Designing a minibinder for citrate lyase acyl carrier protein

The target is citrate lyase acyl carrier protein from Oenococcus oeni.

Target sequence: MEIKKTALAGTTESSDIQITLSKGNDGIDVDLTSDVKKQFGDQIVKVITDTLNKFQITNAKVRAVDKGALDCVIKARTITAASRALNQEDQINWEVL

Starting binder: SREERREKIKEAFEKAKKEDKKKYLRIKKEKGEKDKKAGEILAKGLENKDRIIERILDAVFRN

This is the structural model for those sequences.
Amino acid sequence: MEIKKTALAGTTESSDIQITLSKGNDGIDVDLTSDVKKQFGDQIVKVITDTLNKFQITNAKVRAVDKGALDCVIKARTITAASRALNQEDQINWEVL
Amino acid sequence: SREERREKIKEAFEKAKKEDKKKYLRIKKEKGEKDKKAGEILAKGLENKDRIIERILDAVFRN
């Protein structure tokens, strides 16, 4: 599926993650800023990428600003951003969690 | 219905929170003793997760 518009979900508050999705042309490219990047950066990227793959999004640019979000928060914000970017805001598929 | 959809979403979040708690306990054992900063951030994440999830739910159903 193709991203139709740039979309954002989340905040930069403590324990949250802000995710911006935009069009990409060669795979999923995640630009991560995180308070725990050294410790959990690979895992954060994996959660984002796996969640996008469940939306069948294979090309995207992702800017993620993480302030210590747990996986459930990362998944939820990614789901929201993906649904907005696909113009599916009325039909968010939370079963992806 | 809108109420049925909200209840399914709440169930999905409860399942996800349970998995995160299991993962936190494993990581706290492995990394919390070696990396106190990571342990503190995970503990704060667990403390704050319900507040953040309620904000997500509110945004979804407010519109």
């Amino acid at each position: 599926m193709e991203i139709k518009k740039t979309a954002l979900a989340g905040t930069t508050e403590s324990s949250d993650i802000q995710i911006t999705l935009s069009k990409g042309n060669d795979g999923i490219d995640v630009d991560l800023t995180s308070d725990v990047k050294k410790q959990f950066g690979d895992q954060i990227v994996k959660v984002i990428t796996d969640t996008l793959n469940k939306f069948q999004i294979t090309n995207a640019k992702v800017r993620a600003v993480d302030k210590g979000a747990l996986d459930c928060v990362i998944k939820a914000r990614t789901i929201t951003a993906a649904s907005r970017a696909l113009n599916q805001e009325d039909q968010i598929n939370w079963e992806v969690l | 219905s809108r109420e049925e959809r909200r209840e399914k979403i709440k169930e999905a979040f409860e399942k996800a929170k349970k998995e995160d708690k299991k993962k936190y306990l494993r990581i706290k054992k492995e990394k919390g003793e070696k990396d106190k900063k990571a342990g503190e951030i995970l503990a704060k994440g667990l403390e704050n997760k319900d507040r953040i999830i309620e904000r997500i739910l509110d945004a979804v159903f407010r519109n």

Every structure and binding outcome here is a computed prediction, untested by experiment.

Q: Binder Ile41 rests against the target's Val36 and Gly68, and binder Arg51 forms a salt bridge with target Glu13. I41H with R51Y would impair recognition. True?

A: Not true; predicted recognition stays steady. The histidine keeps both contacts and adds target Phe40, while the tyrosine only grazes Glu13. That bridge may be dispensable, or its loss offset. The starting binder remains the incumbent, our best design so far.

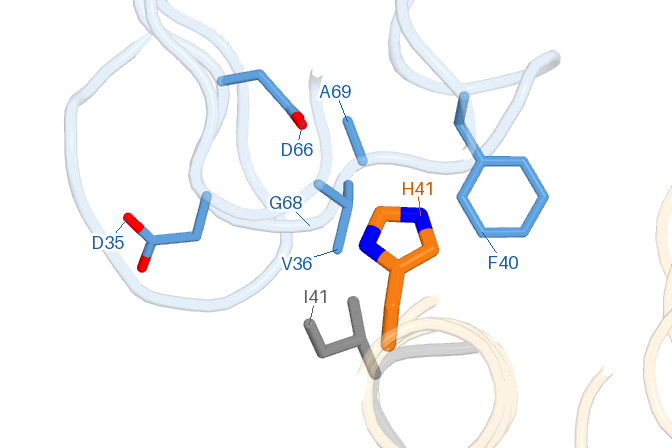
I41H near target Val36, Phe40 and Gly68, with the old side chain gray, the new one orange and target residues blue. Throughout, dashed lines are the polar contacts of just the one model drawn; the discussion ignores those that don't recur across predictions.

Q: Binder Phe13 touches the target's Ala76, Trp94 and Leu97, and binder Ile27 meets target Phe40. Is binding lost with F13L and I27V?

A: Yes, predicted binding declines, and no reliable bound arrangement emerges. Shrinking two hydrophobic side chains may loosen the fit, but neither can be blamed alone.

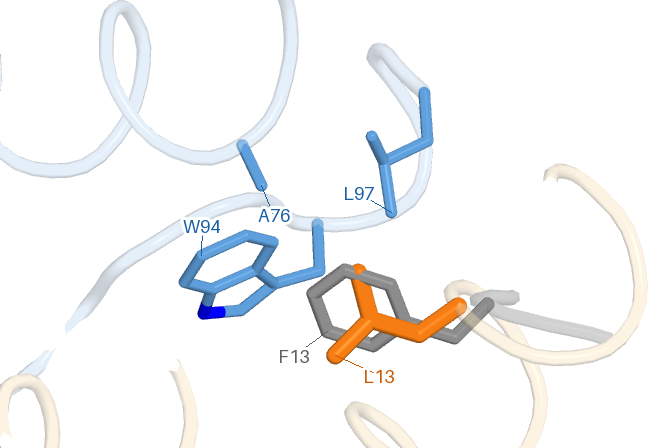
F13L beside target Ala76, Trp94 and Leu97.

Q: Binder Ala12 skims the target's Trp94 and Leu97, while binder Lys49 lies against target Leu70. Should A12D with K49V count as a downgrade from the incumbent?

A: No, it is a large predicted upgrade, and both replacements carry forward. The aspartate hardly reaches Leu97, the valine keeps the Leu70 contact, and binder Val60 gains target Ile92. A nonpolar valine plausibly suits a leucine neighbour better than a charged lysine does, though the two replacements' effects are not separated.

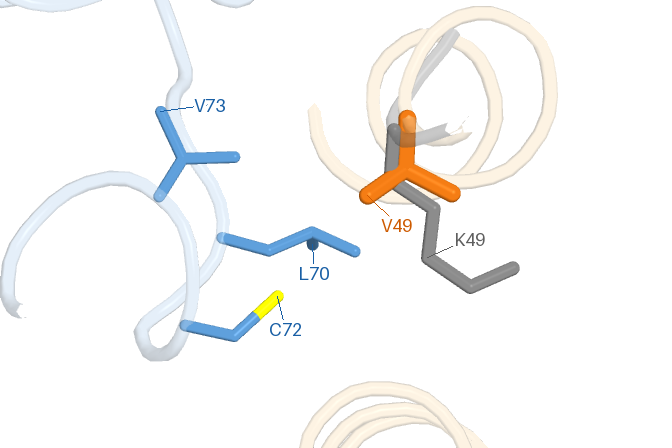
K49V beside target Leu70, Cys72 and Val73.

Q: Binder Ala43 has no lasting target contact, and binder Ile56 meets the target's Ala76 and Arg77. With A43G and I56V, does the binder become less sticky?

A: No, it is modelled as about equally sticky, so the incumbent stays. Valine reaches the same two residues, suggesting that this spot on the second helix tolerates a smaller branched side chain.

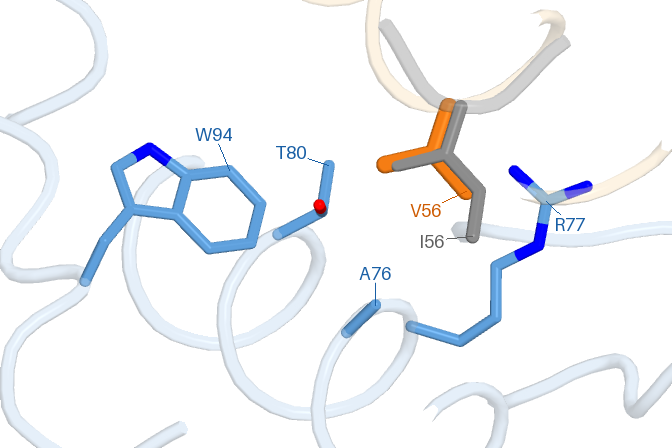
I56V beside target Ala76 and Arg77.

Q: Consider I9F with D12M, where binder Ile9 touches target Trp94 and binder Asp12 brushes target Leu97. Does the pair raise, lower or preserve binding?

A: It preserves predicted binding, and neither replacement is kept. Both new side chains contact Trp94, and methionine also reaches target Glu95, but binder Arg51 loses its salt bridge. Extra hydrophobic bulk brings no evident net benefit.

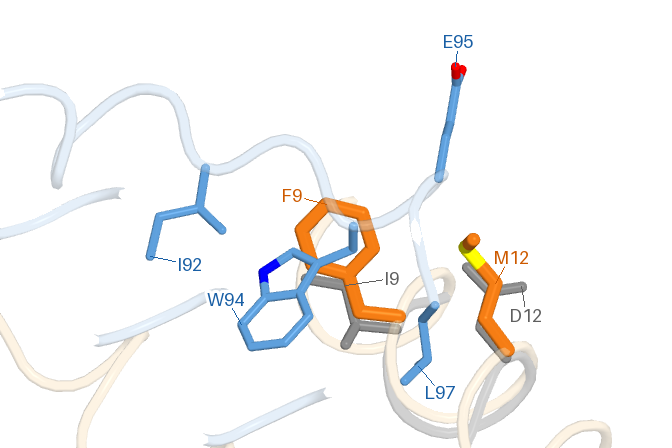
D12M and I9F near target Trp94, Glu95 and Leu97.

Q: Binder Asp20 nestles against the target's Leu70, Asp71 and Cys72, hydrogen bonding to the backbone of the last two. D20N, with I9H at the contact with target Trp94, would impair recognition. True?

A: True, predicted recognition suffers greatly. Yet asparagine keeps both backbone bonds and histidine still meets Trp94, so these contacts explain little. Perhaps a neutral amide accepts those bonds less strongly, or the more polar histidine suits Trp94 poorly.

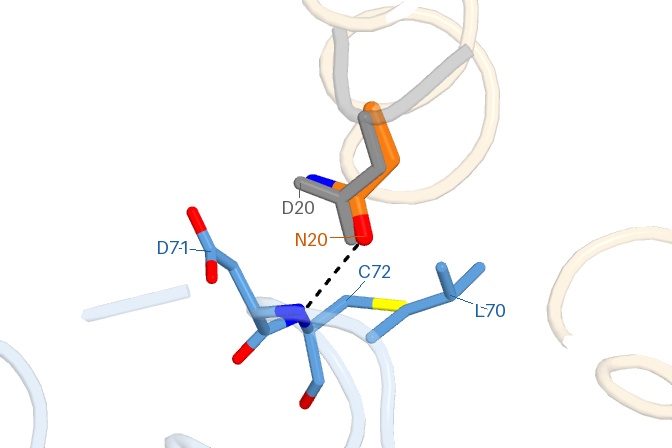
D20N beside target Leu70, Asp71 and Cys72.

Q: Asp35, in the binder's loop, touches and hydrogen bonds to target Gln39. Is binding lost with D35W?

A: No, a slight gain is predicted, and D35W joins the incumbent. Tryptophan gives up the hydrogen bond but lies against both Gln39 and target Phe40. Covering that aromatic surface probably repays the loss.

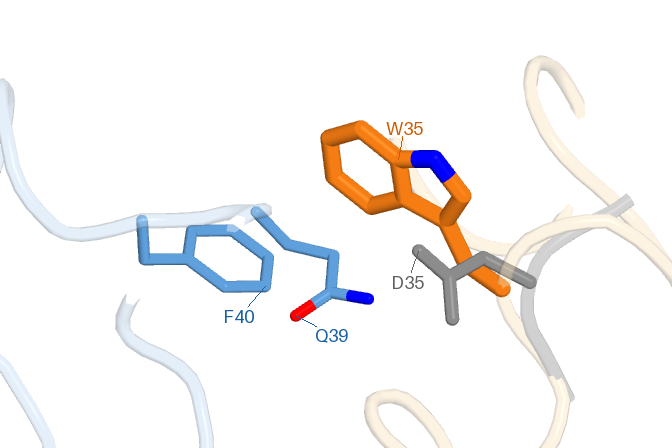
D35W beside target Gln39 and Phe40.

Q: Binder Phe13 contacts the target's Ala76, Trp94 and Leu97, while binder Lys17 scarcely reaches target Cys72. Is F13L with K17F a downgrade?

A: No, the prediction is essentially a lateral move, and the incumbent stands. Leucine retains only Leu97, while the new phenylalanine meets the target's Leu70, Cys72 and Val73. Packing gained in one place may balance packing lost in the other.

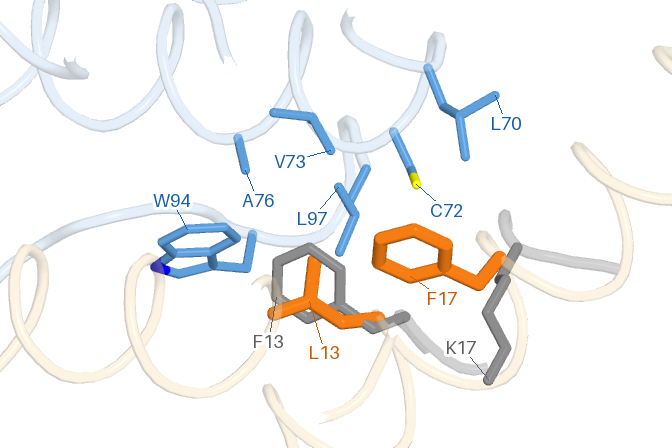
F13L and K17F near target Leu70, Cys72, Val73 and Leu97.

Q: Binder Ala38 touches target Gln39, and binder Ile52 sits among the target's Ser15, Asp16 and Val73. Do A38S and I52N make the binder less sticky?

A: Yes, it is predicted to be less sticky. Serine adds a hydrogen bond to Gln39 and asparagine bonds to the Ser15 backbone, but the isoleucine's packing and binder Arg51's salt bridge disappear. The new bonds may not repay the cost of taking polar groups out of water.

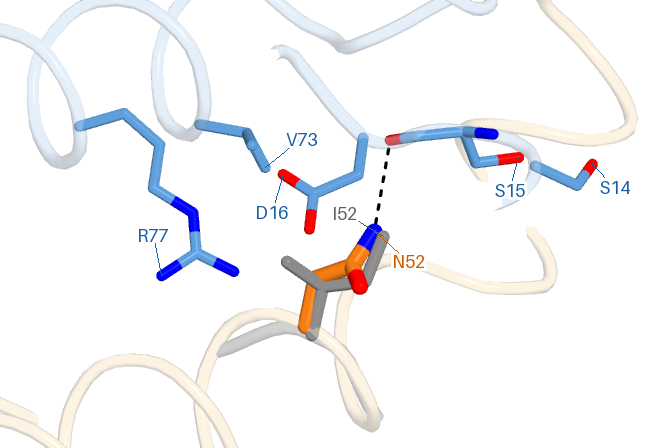
I52N beside target Ser15, Asp16 and Val73.

Q: Consider D20Y alone, replacing the aspartate that bonds to the backbone of target Asp71 and Cys72. Does it raise, lower or preserve binding?

A: It lowers computed binding. Tyrosine touches the target's Leu70 and Asp71 but makes neither backbone bond. Those bonds seem to matter more than relieving the repulsion between two nearby aspartates.

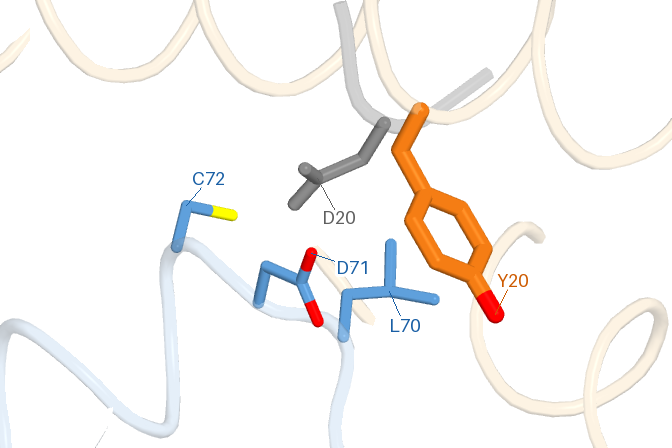
D20Y beside target Leu70, Asp71 and Cys72.

Q: Binder Trp35 covers the target's Gln39 and Phe40, and binder Val49 meets target Leu70. W35L with V49K would impair recognition. True?

A: True, and the predicted damage is large, leaving no trustworthy complex to inspect. Removing the ring and restoring a charge beside Leu70 could each weaken a hydrophobic contact, but their shares are unknown.

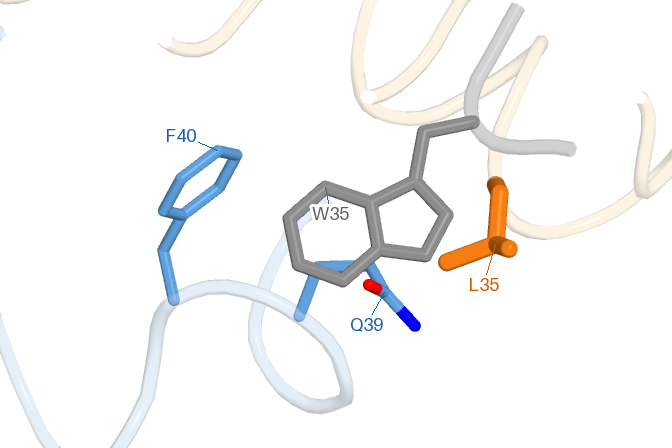
W35L beside target Gln39 and Phe40.

Q: Binder Lys23 forms a salt bridge with target Asp71, and binder Ile52 fits against the target's Ser15, Asp16 and Val73. Is binding lost with K23L and I52Y?

A: Yes, predicted binding falls sharply, and the binder cannot be placed with confidence. Leucine cannot form the bridge, and tyrosine may be too large for the isoleucine's space; either could contribute.

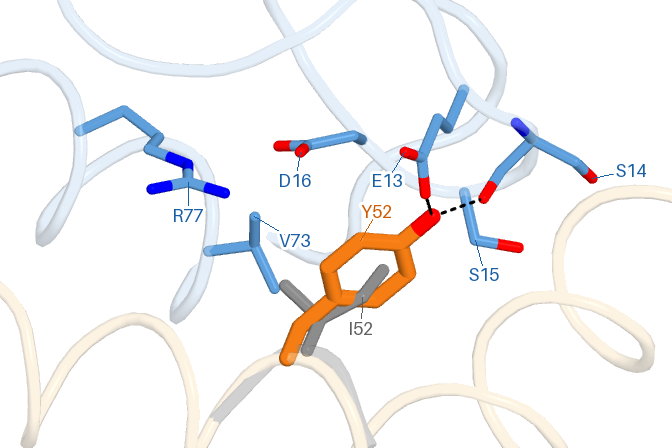
I52Y beside target Ser15, Asp16 and Val73.

Q: Binder Asp12 only grazes target Leu97, and binder Ala59 has no steady partner. Should we regard D12K with A59D as a downgrade?

A: No, it is a predicted upgrade, and both enter the incumbent. Lysine lies along target Trp94 and forms a salt bridge with target Glu95, while aspartate bridges to the target's Arg77 and Arg84. Matching opposite charges at two nearly idle positions likely helps, though neither earns the credit alone.

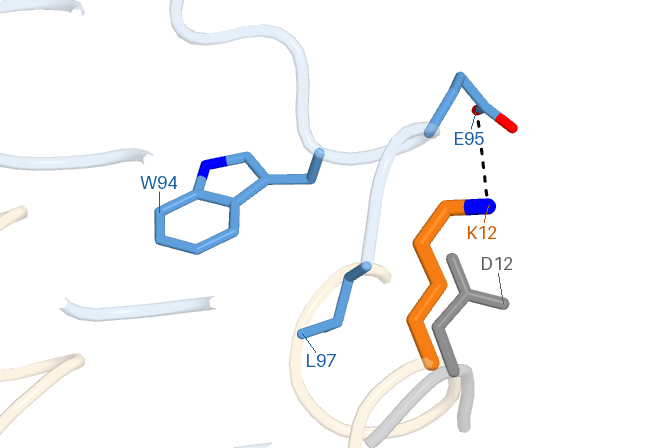
D12K beside target Trp94, Glu95 and Leu97.

Q: Binder Ala38 now touches the target's Val36 and Gln39. With A38P, does the binder become less sticky?

A: No, expected stickiness is about equal, and alanine stays. Proline keeps only the Gln39 contact. It may be tolerated because it sits near the start of the second helix, where its ring disrupts little backbone bonding.

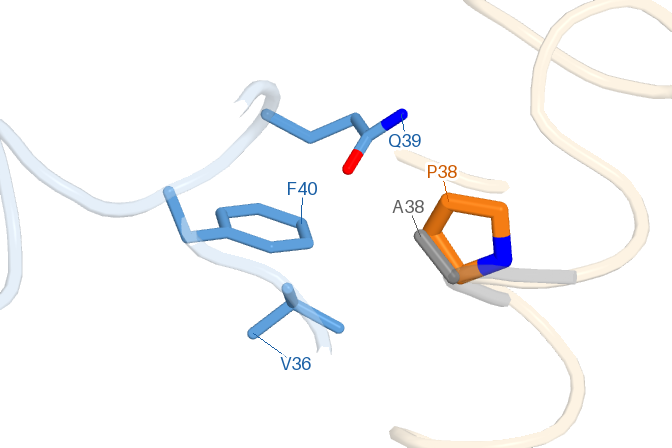
A38P beside target Val36, Gln39 and Phe40.

Q: Consider W35H, at the loop position that covers the target's Gln39 and Phe40. Does binding rise, fall or hold?

A: Predicted binding falls. Histidine loses Phe40 and just brushes Gln39, suggesting that a small polar ring cannot cover this surface as tryptophan does.

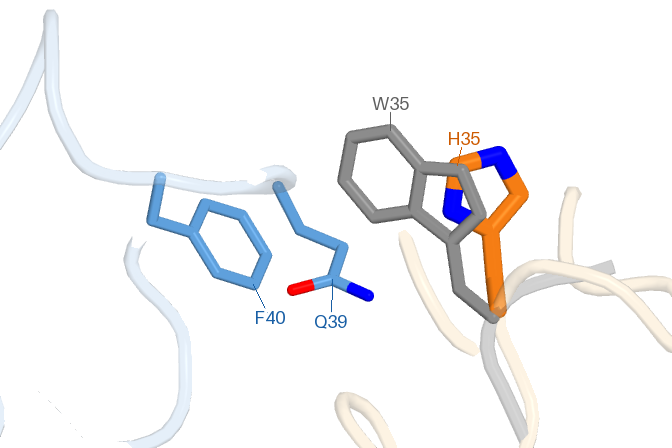
W35H beside target Gln39 and Phe40.

Q: Binder Ile9 leans on target Trp94, and binder Lys17 skims target Cys72. I9L with K17F would impair recognition. True?

A: True, modelled recognition is impaired. Leucine still meets Trp94 and phenylalanine reaches the target's Leu70 and Cys72. However, binder Lys12 loses its bridge to target Glu95, and binder Lys23 its hydrogen bond to target Gln43. Those losses may outweigh the added packing.

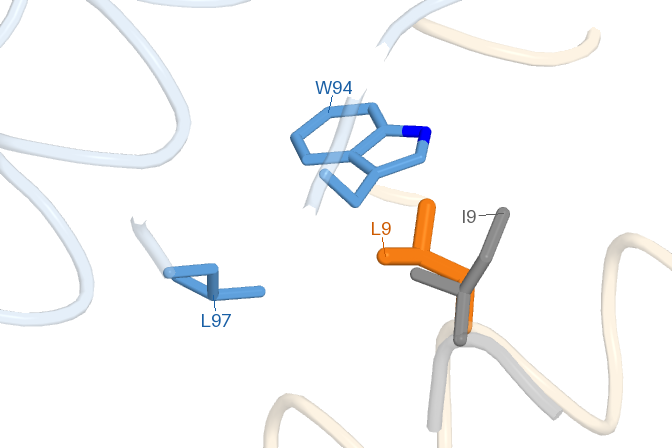
I9L beside target Trp94 and Leu97.

Q: Binder Asp20 bonds to the target backbone at Asp71 and Cys72, while binder Lys23 engages the target's Gln43 and Asp71. Is binding lost with D20N and K23H?

A: Yes, computed binding declines. Asparagine keeps the backbone bonds, but histidine hardly reaches either of the lysine's partners. The missing salt bridge and hydrogen bond are plausible causes, although D20N may contribute too.

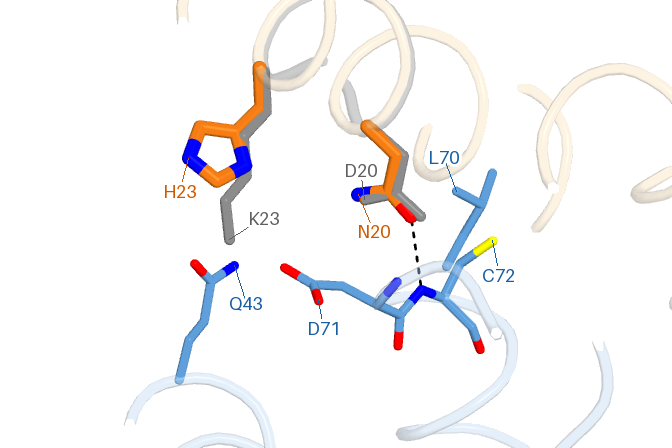
D20N and K23H near target Gln43, Asp71 and Cys72.

Q: Binder Trp35 rests on the target's Gln39 and Phe40, and binder Asn48 touches and hydrogen bonds to target Ser15. Is W35Y with N48D a step down from the incumbent?

A: No, it is predicted to be a sideways step, and the incumbent stays. Both replacements preserve those contacts, so tyrosine appears broad enough for Phe40, and aspartate able to partner Ser15.

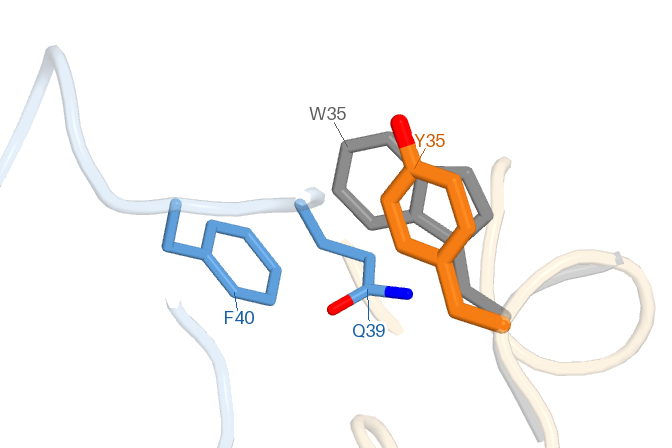
W35Y beside target Gln39 and Phe40.

The best design overall carries A12K, D35W, K49V and A59D relative to the start. It has a confidently modelled interface and is predicted to bind far better.

Final binder: SREERREKIKEKFEKAKKEDKKKYLRIKKEKGEKWKKAGEILAKGLENVDRIIERILDDVFRN

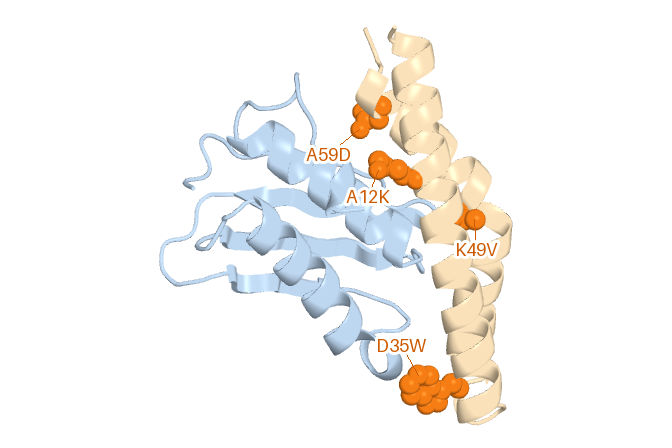
The final complex, with the target pale blue, the binder pale orange and side chains that differ from the start as orange spheres.

The predictions favor a binder that covers this target's hydrophobic patches. Binder Ile9, Phe13 and Val60 serve the surface around target Trp94 and Leu97, and a broad aromatic at binder position 35, tryptophan or perhaps tyrosine, suits target Phe40. Compact nonpolar side chains at binder positions 49, 52 and 56 fit the target's Leu70, Val73 and Ala76.

They also favor matched polar groups: binder Asp20 for the target backbone at Asp71 and Cys72, binder Lys23 for target Asp71, binder Lys12 for target Glu95, and binder Asp59 for target Arg77 and Arg84. In the binder, they argue most directly against tyrosine at 20 and histidine at 35. Paired replacements add caution about asparagine at 20, lysine at 49, a polar or bulky residue at 52, and giving up Lys23.